Side-chain choices in a minibinder against an ABM domain-containing protein

The target is an ABM domain-containing protein, with this sequence: MAYAIAHYFPGGTKEQYEASIAAVHPAGGKSLPKGQIFHAAGPSAGGWSIVAVHESKKSWEQFRDDILMPQMKTGIKGGFTSPPQETTFEAHNLQK

The starting minibinder has this sequence: DNMSPLEYAYNILVRYFGADDPNVQRLLRIFEKAARLGRPASKAEVEEAVARFPPGKHSFVQDIARYFFRLLRRELARRAAQ

This is the structural model for those sequences.
């Protein structure tokens, strides 16, 4: 079942988002990671929001563990400087 | 780059919460004990330590803990194969 991840970065900026995506998405941020089937991001509530959908919870966990968590060891230059608030759910309905 | 599991956990927790945060210090003590003993902490012990962080940070801290123990298991397995 598809798996949705919502991240909110209080105080996050467009520039921090673009630097973060350039580091953690393939082709310098121009394409989606393997298994990610939807990605939307924009300013919200004085910060920055991202909603991504992966083809499965396992796909999200692989991306998290193989790409995101290792990058946090040194941080991403110019990227987000605080952890997101995270909400996740199984996508009971996903319409494109 | 040969960052140990403890260096990884320390760097992330300090970066995002600060070195003086008592919740960070408690969680790091759990990680240090696990590394010294060469075995993971119990699920309940880790969950109790995570629960002390603000609720919006639980997922993030839980992910740090899971990844720390993944790195620790790899390190122990590597040493056993030599």
């Amino acid at each position: 079942m598809a798996y949705a991840i919502a991240h909110y970065f209080p105080g996050g900026t467009k520039e921090q988002y673009e630097a973060s995506i350039a580091a953690v998405h393939p082709a310098g941020g121009k394409s989606l990671p393997k298994g990610q089937i939807f990605h939307a991001a924009g300013p919200s509530a004085g910060g920055w929001s991202i909603v991504a959908v992966h083809e499965s919870k396992k796909s999200w966990e692989q991306f998290r563990d193989d790409i995101l968590m290792p990058q946090m060891k040194t941080g991403i230059k110019g990227g987000f400087t605080s952890p997101p608030q995270e909400t996740t759910f199984e996508a009971h309905n996903l319409q494109k | 780059d040969n960052m140990s599991p403890l260096e990884y956990a320390y760097n992330i927790l300090v970066r995002y919460f600060g070195a003086d945060d008592p919740n960070v210090q408690r969680l790091l003590r759990i990680f240090e004990k696990a590394a010294r003993l060469g075995r993971p902490a119990s699920k309940a012990e880790v969950e109790e330590a995570v629960a002390r962080f603000p609720p919006g940070k639980h997922s993030f801290v839980q992910d740090i803990a899971r990844y720390f123990f993944r790195l620790l298991r790899r390190e122990l397995a590597r040493r056993a194969a030599q």

No affinity measurements support what follows; the structures and binding outcomes are all computed predictions.

What happens when binder arginine 70, in helix 4, is changed to lysine? Predicted binding stays about the same. The mutation keeps the positive charge, and neither version can be placed reliably on the target, so there are no contacts to compare. The starting design remains the reference, the best design so far, on which each new trial is built and judged.

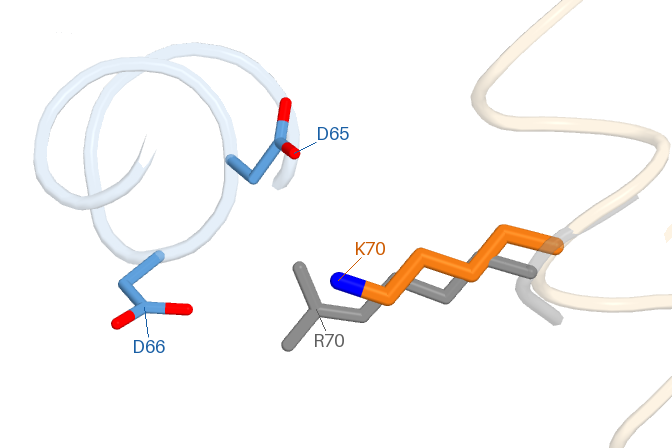
Arginine 70 to lysine, with the old side chain in gray, the new one in orange and target Asp65 and Asp66 in blue. Here and below, any dashes link polar atoms that lie close in one sampled model; only those that persist from model to model count as bonds in the text.

How does tyrosine 16 to phenylalanine, in the binder's helix 1, fare? It is expected to leave affinity essentially unchanged. With or without the hydroxyl, the binder's position is uncertain, so this trial says little about the site.

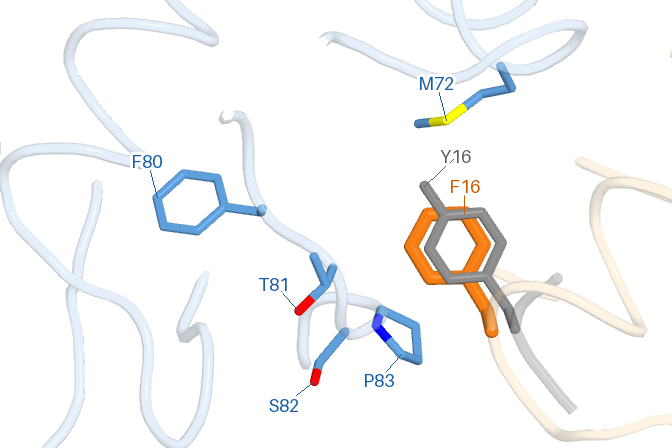
Tyrosine 16 to phenylalanine, with target Met72 and Phe80 through Pro83.

What about lysine 57 to asparagine, in helix 4? This mutation is predicted to boost binding greatly. The binder now takes up a well-defined position, with its Asn57 against target Pro83. A short, neutral amide probably fits beside this target loop more easily than a long, charged lysine. This design becomes the reference.

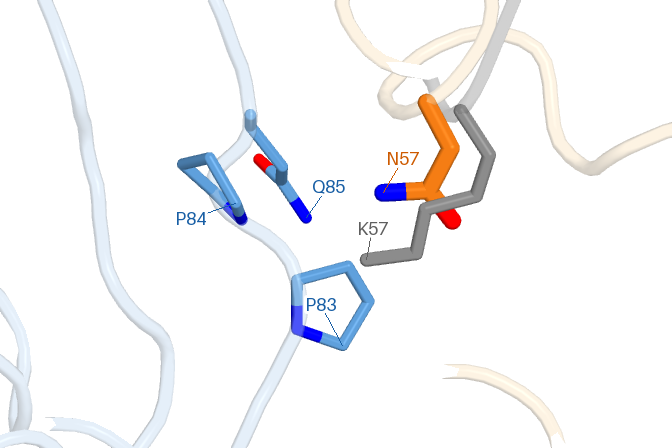
Lysine 57 to asparagine, with target Pro83, Pro84 and Gln85.

What comes of changing isoleucine 64 to arginine, also in helix 4? It is expected to reduce affinity sharply. Binder Ile64 rests on Met69 in a target helix, and with arginine there the complex no longer has a dependable arrangement. The likely cause is a charge forced into a hydrophobic contact.

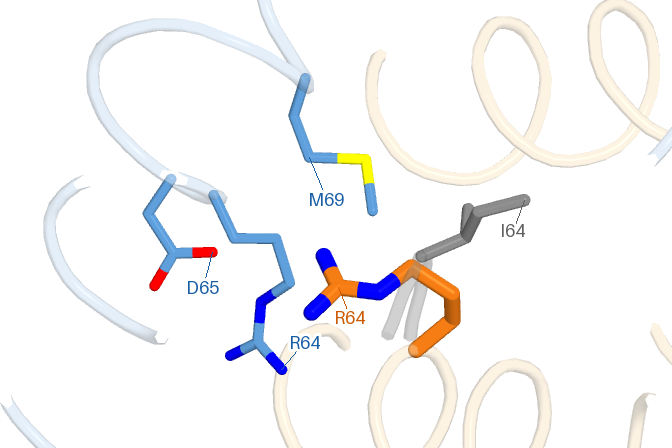
Isoleucine 64 to arginine, with target Arg64, Asp65 and Met69.

And isoleucine 64 to leucine? The swap is predicted to diminish binding. Leucine only grazes target Met69, where isoleucine sits firmly against it. Both are hydrophobic and equal in size, which suggests that the position of the branch matters. Ile64 stays.

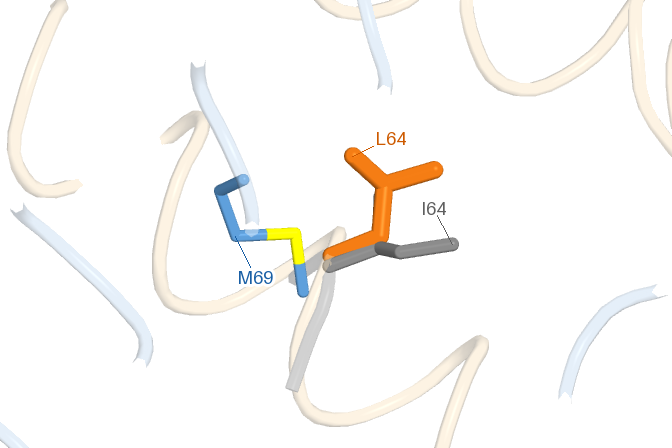
Isoleucine 64 to leucine, with target Met69.

What does serine 59 to glycine do in helix 4? It is expected to enhance affinity. Binder Ser59 lies against target Glu86 and hydrogen bonds to it, whereas glycine hardly reaches it. Those lost contacts do not explain the gain, though removing the side chain might let the helix settle more comfortably by the target strand. Gly59 joins Asn57 in the reference.

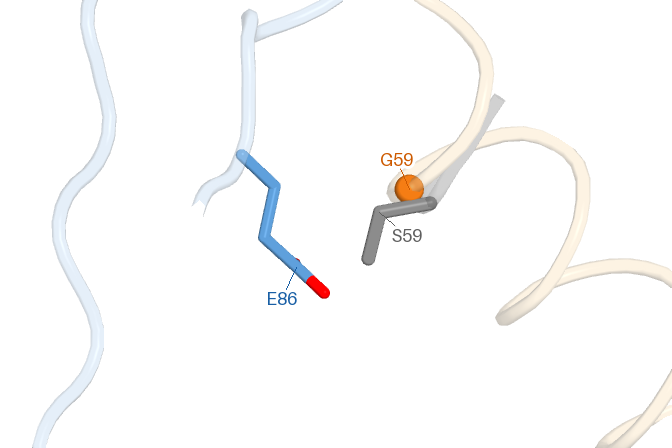
Serine 59 to glycine, with target Glu86.

How does the binder respond to tyrosine 16 to lysine? The mutation is predicted to diminish binding. The tyrosine ring covers target Met72, Thr81, Ser82 and Pro83. Lysine keeps Met72 and Pro83 and adds a hydrogen bond to the backbone of target Phe80, but its positive charge may be poorly suited to this partly nonpolar patch.

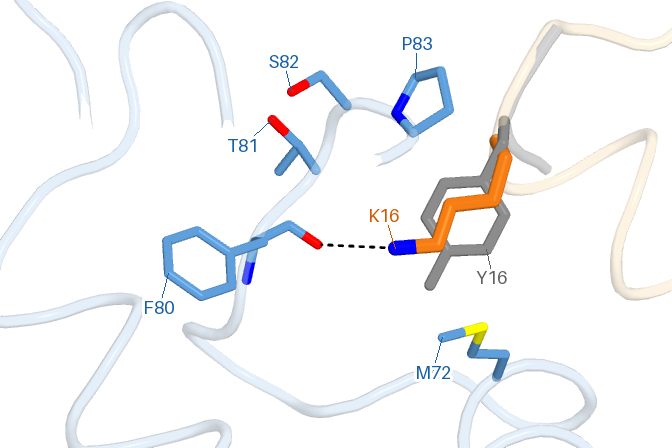
Tyrosine 16 to lysine, with target Met72 and Phe80 through Pro83.

What follows from isoleucine 12 to tyrosine, in helix 1? This is expected to reduce affinity substantially. Isoleucine nestles among target Met69, Met72 and Lys73. Tyrosine keeps both methionines and hydrogen bonds to the Met69 backbone, but leaves Lys73. Meanwhile, binder Arg15 loses its hydrogen bonds to the backbone of target Met72 and Thr74, and its packing against Thr74. The larger ring seems to disturb its neighbour, outweighing new contacts from binder Asn57 to target Pro84 and binder Asp63 to target Met69.

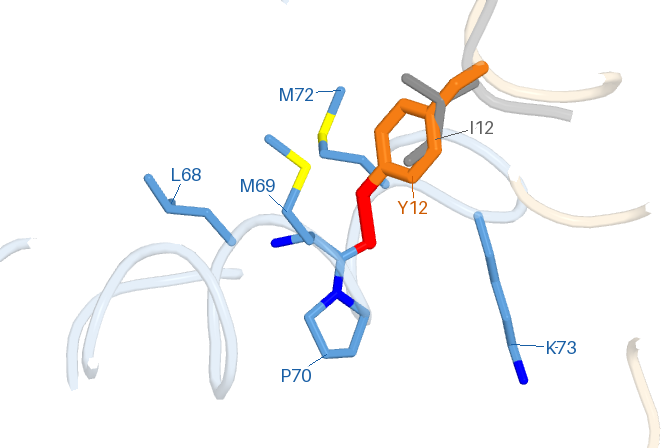
Isoleucine 12 to tyrosine, with target residues including Met69, Met72 and Lys73.

What is the effect of phenylalanine 60 to methionine, in helix 4? It is predicted to diminish binding. Binder Phe60 bridges Met69 and Met72 on the target helix and Pro83 and Pro84 on the target loop. Methionine holds only Met72 and Pro84, presumably because a slim, flexible chain fills this hydrophobic space less fully than a ring.

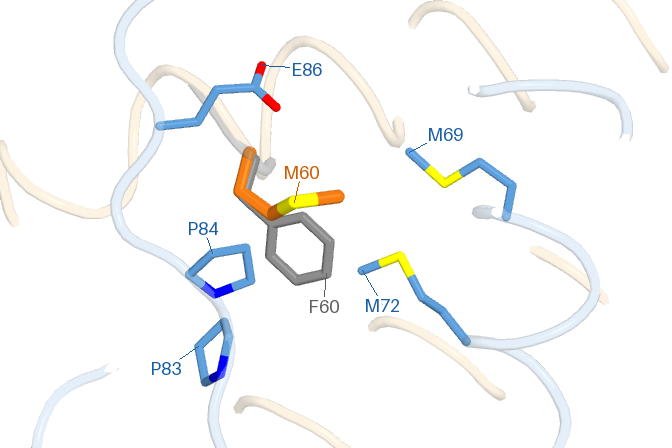
Phenylalanine 60 to methionine, with target Met69, Met72, Pro83, Pro84 and Glu86.

How does phenylalanine 60 to tyrosine compare with the reference? The added hydroxyl is expected to reduce affinity. The ring loses target Met72, and binder Ile12 comes away from target Met69 and Lys73, although binder Tyr67 picks up target Pro70. Accommodating a polar group here may shift the surrounding packing. Phe60 is retained.

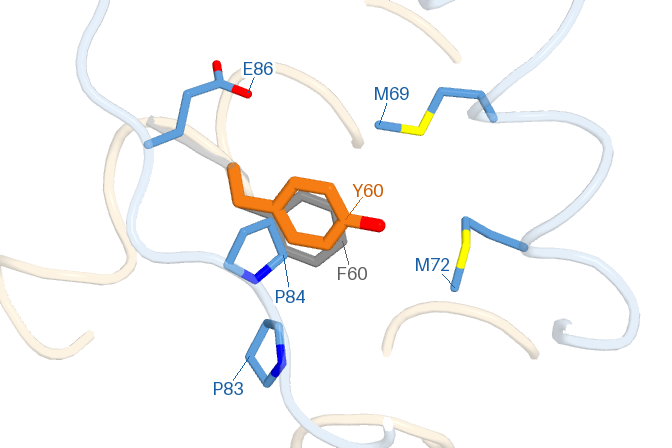
Phenylalanine 60 to tyrosine, with target Met69, Met72, Pro83, Pro84 and Glu86.

What about aspartate 63 to asparagine, a turn further along helix 4? The change is predicted to diminish binding severely. Binder Asp63 forms a salt bridge with target Arg64, despite lying near the negative charge of target Glu86. Asparagine hydrogen bonds to both and touches target Met69, but gives up the salt bridge, which is plausibly the main cost. Binder Ile12 also loses target Met69, binder Arg15 loses its bond to target Met72, and binder Tyr67 trades target Asp65 for Pro70.

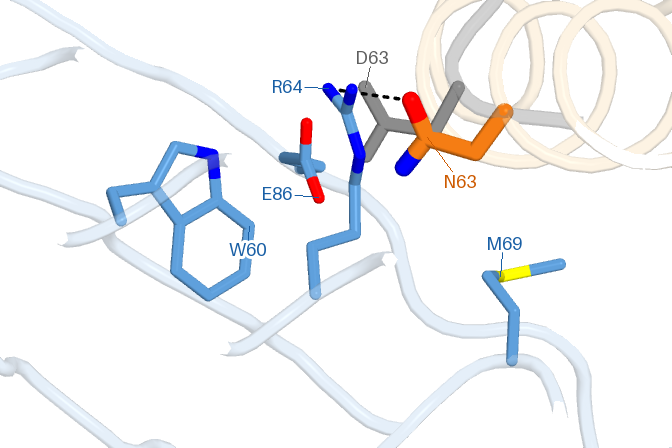
Aspartate 63 to asparagine, with target Trp60, Arg64, Met69 and Glu86.

Where does arginine 15 to glutamate, in helix 1, lead? Reversing the charge is expected to reduce affinity. Binder Arg15 hydrogen bonds to the backbone of target Met72, Lys73 and Thr74 and lies along Thr74 and Gly75. Glutamate touches only Gly75. Exposed carbonyls at the end of a helix favor positive hydrogen bond donors, which probably accounts for the preference.

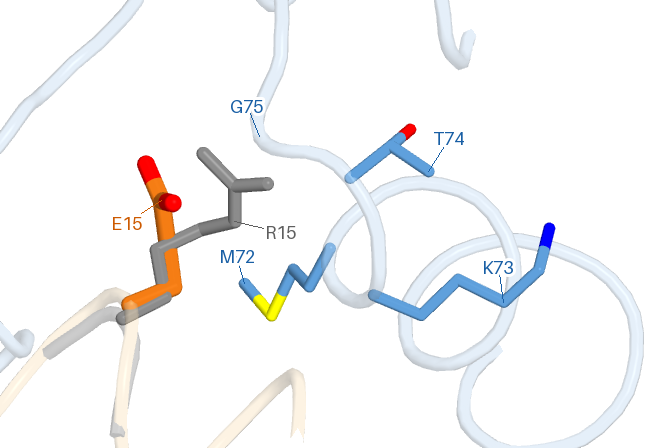
Arginine 15 to glutamate, with target Met72, Lys73, Thr74 and Gly75.

What happens with aspartate 1 to tyrosine, in the binder's opening loop? The mutation is predicted to diminish binding. Aspartate makes a salt bridge with target Lys73, while tyrosine finds no lasting partner. Even at the tip of the chain, a charge pair appears to contribute.

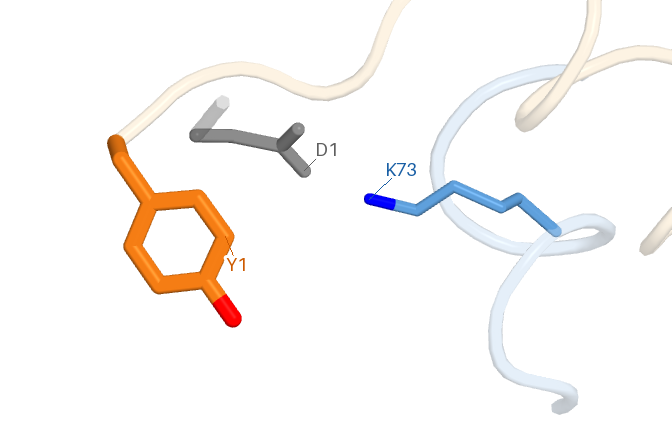
Aspartate 1 to tyrosine, with target Lys73.

How does tyrosine 16 to serine turn out? Affinity is expected to hold roughly steady. In place of tyrosine's contacts with target Met72 and Thr81 through Pro83, serine just brushes Pro83, and binder Arg15 loses its bond to target Met72. The ring thus looks dispensable, suggesting that lysine's drawback lies in what it introduces. The reference keeps Tyr16.

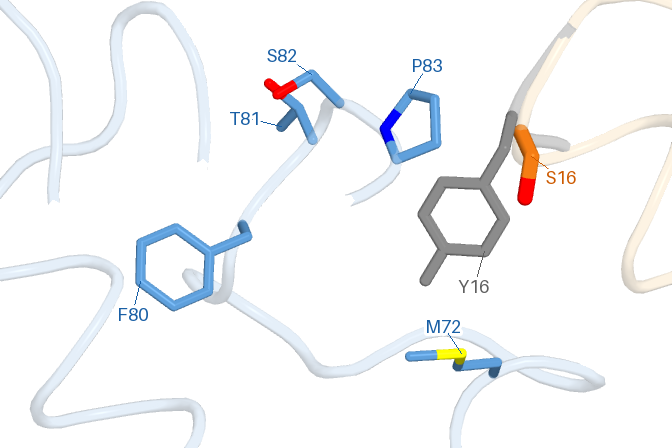
Tyrosine 16 to serine, with target Met72 and Phe80 through Pro83.

What does aspartate 63 to glutamate do? It is expected to reduce affinity by a wide margin. Glutamate preserves the salt bridge to target Arg64, adds a hydrogen bond to target Trp60 and now lies directly against target Glu86. The contacts offer no clear reason for so large a drop, though the longer chain may press its negative charge too near Glu86. Asp63 stays.

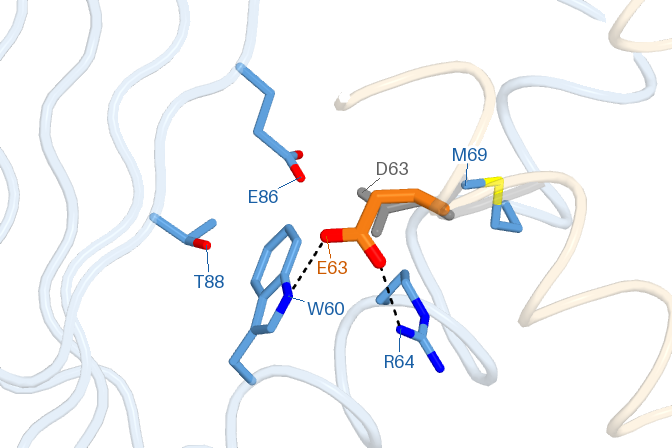
Aspartate 63 to glutamate, with target residues including Trp60, Arg64 and Glu86.

And tyrosine 16 to arginine? This mutation is predicted to diminish binding strongly. Arginine keeps target Met72 and Pro83 but exchanges packing against Thr81 and Ser82 for a hydrogen bond to the Ser82 backbone. Binder Tyr8 and Asn57 gain hydrogen bonds to target Lys73 and Pro84, respectively. Binder Arg15 loses its bond to target Met72, but that also happens with the tolerated serine. Taken with lysine, the result suggests that a long, positive side chain is unwelcome here, perhaps because Arg15 is next door.

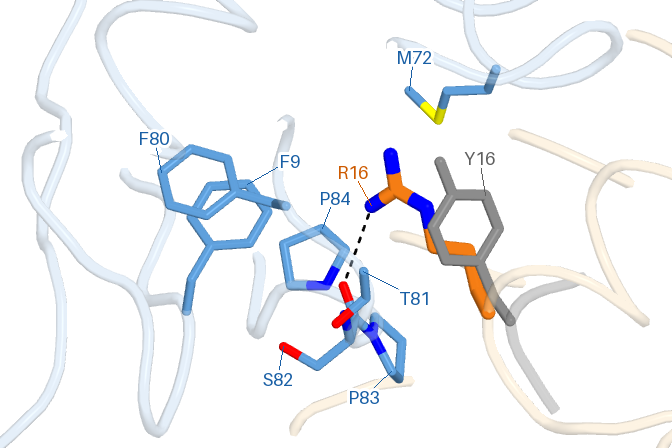
Tyrosine 16 to arginine, with target Phe9, Met72 and Phe80 through Pro84.

What comes of tyrosine 8 to alanine, in helix 1? It is expected to enhance affinity greatly. Both side chains touch target Lys73, and the differences appear elsewhere. Binder Gly56 gains a backbone-to-backbone hydrogen bond with target Glu86, binder Asn57 bonds to the backbone of target Pro84, and binder Arg66 meets target Arg64, while binder Arg15 gives up packing against target Thr74. Less bulk on helix 1 may let helix 4 seat more closely. Ala8 is carried into the new reference.

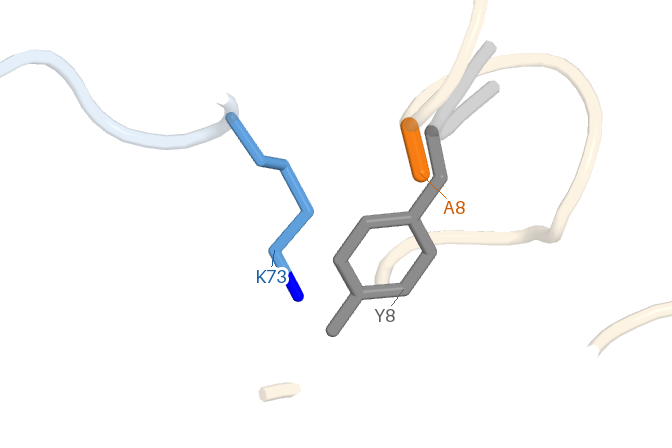
Tyrosine 8 to alanine, with target Lys73.

How does phenylalanine 60 to leucine fare? It is predicted to diminish binding. Leucine retains target Met72, Pro83 and Pro84 but misses Met69. Binder Gly56 also loses its bond to target Glu86, and binder Asn57 its hold on target Pro83 and Pro84. Like methionine and tyrosine, leucine covers only part of the patch, a likely reason that phenylalanine is preferred.

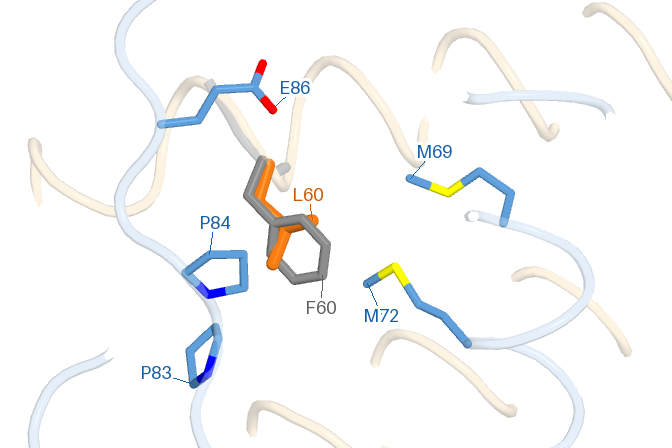
Phenylalanine 60 to leucine, with target Met69, Met72, Pro83, Pro84 and Glu86.

The best design overall combines tyrosine 8 to alanine, lysine 57 to asparagine and serine 59 to glycine. Its interface is modelled with confidence, and together these mutations are predicted to boost binding far beyond that of the start. Its sequence is: DNMSPLEAAYNILVRYFGADDPNVQRLLRIFEKAARLGRPASKAEVEEAVARFPPGNHGFVQDIARYFFRLLRRELARRAAQ

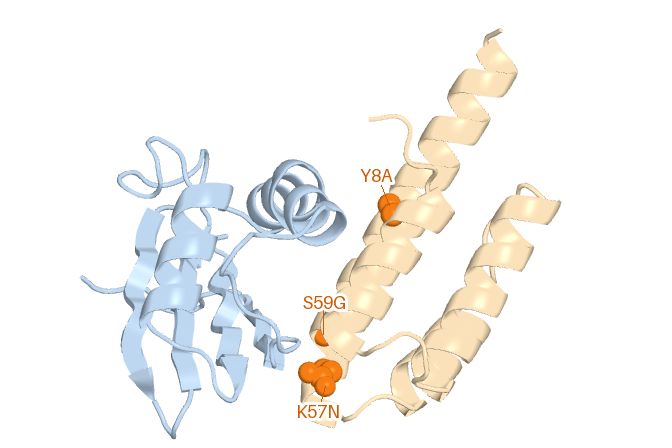
The whole final complex, with the target in pale blue, the binder in pale orange and the changed positions 8, 57 and 59 as orange spheres.

For this target, the predictions favor a closely fitted hydrophobic centre over target Met69, Met72, Pro83 and Pro84. Binder Phe60 spans that patch, supported by Ile12 and Ile64. Shape appears to matter as much as hydrophobicity, since even leucine at binder position 60 or 64 is expected to reduce affinity.

Around that centre, they favor specific polar partners: binder Arg15 for the target backbone from Met72 to Thr74, binder Asp1 for target Lys73, and binder Asp63, with both its charge and its short length, for target Arg64. In the final model, binder Tyr67 also lies against the target helix and binder Arg70 pairs with target Asp65 and Asp66, although no trial establishes what these contacts are worth.

Elsewhere the predictions favor small, uncharged binder residues: alanine at 8, asparagine at 57 and glycine at 59. They argue against long, positive side chains at 16, 57 and 64, tyrosine at 1, 12 and 60, and glutamate at 15. They also caution against choosing a side chain for its hydrogen bonds alone, because several mutations that add one are still predicted to diminish binding.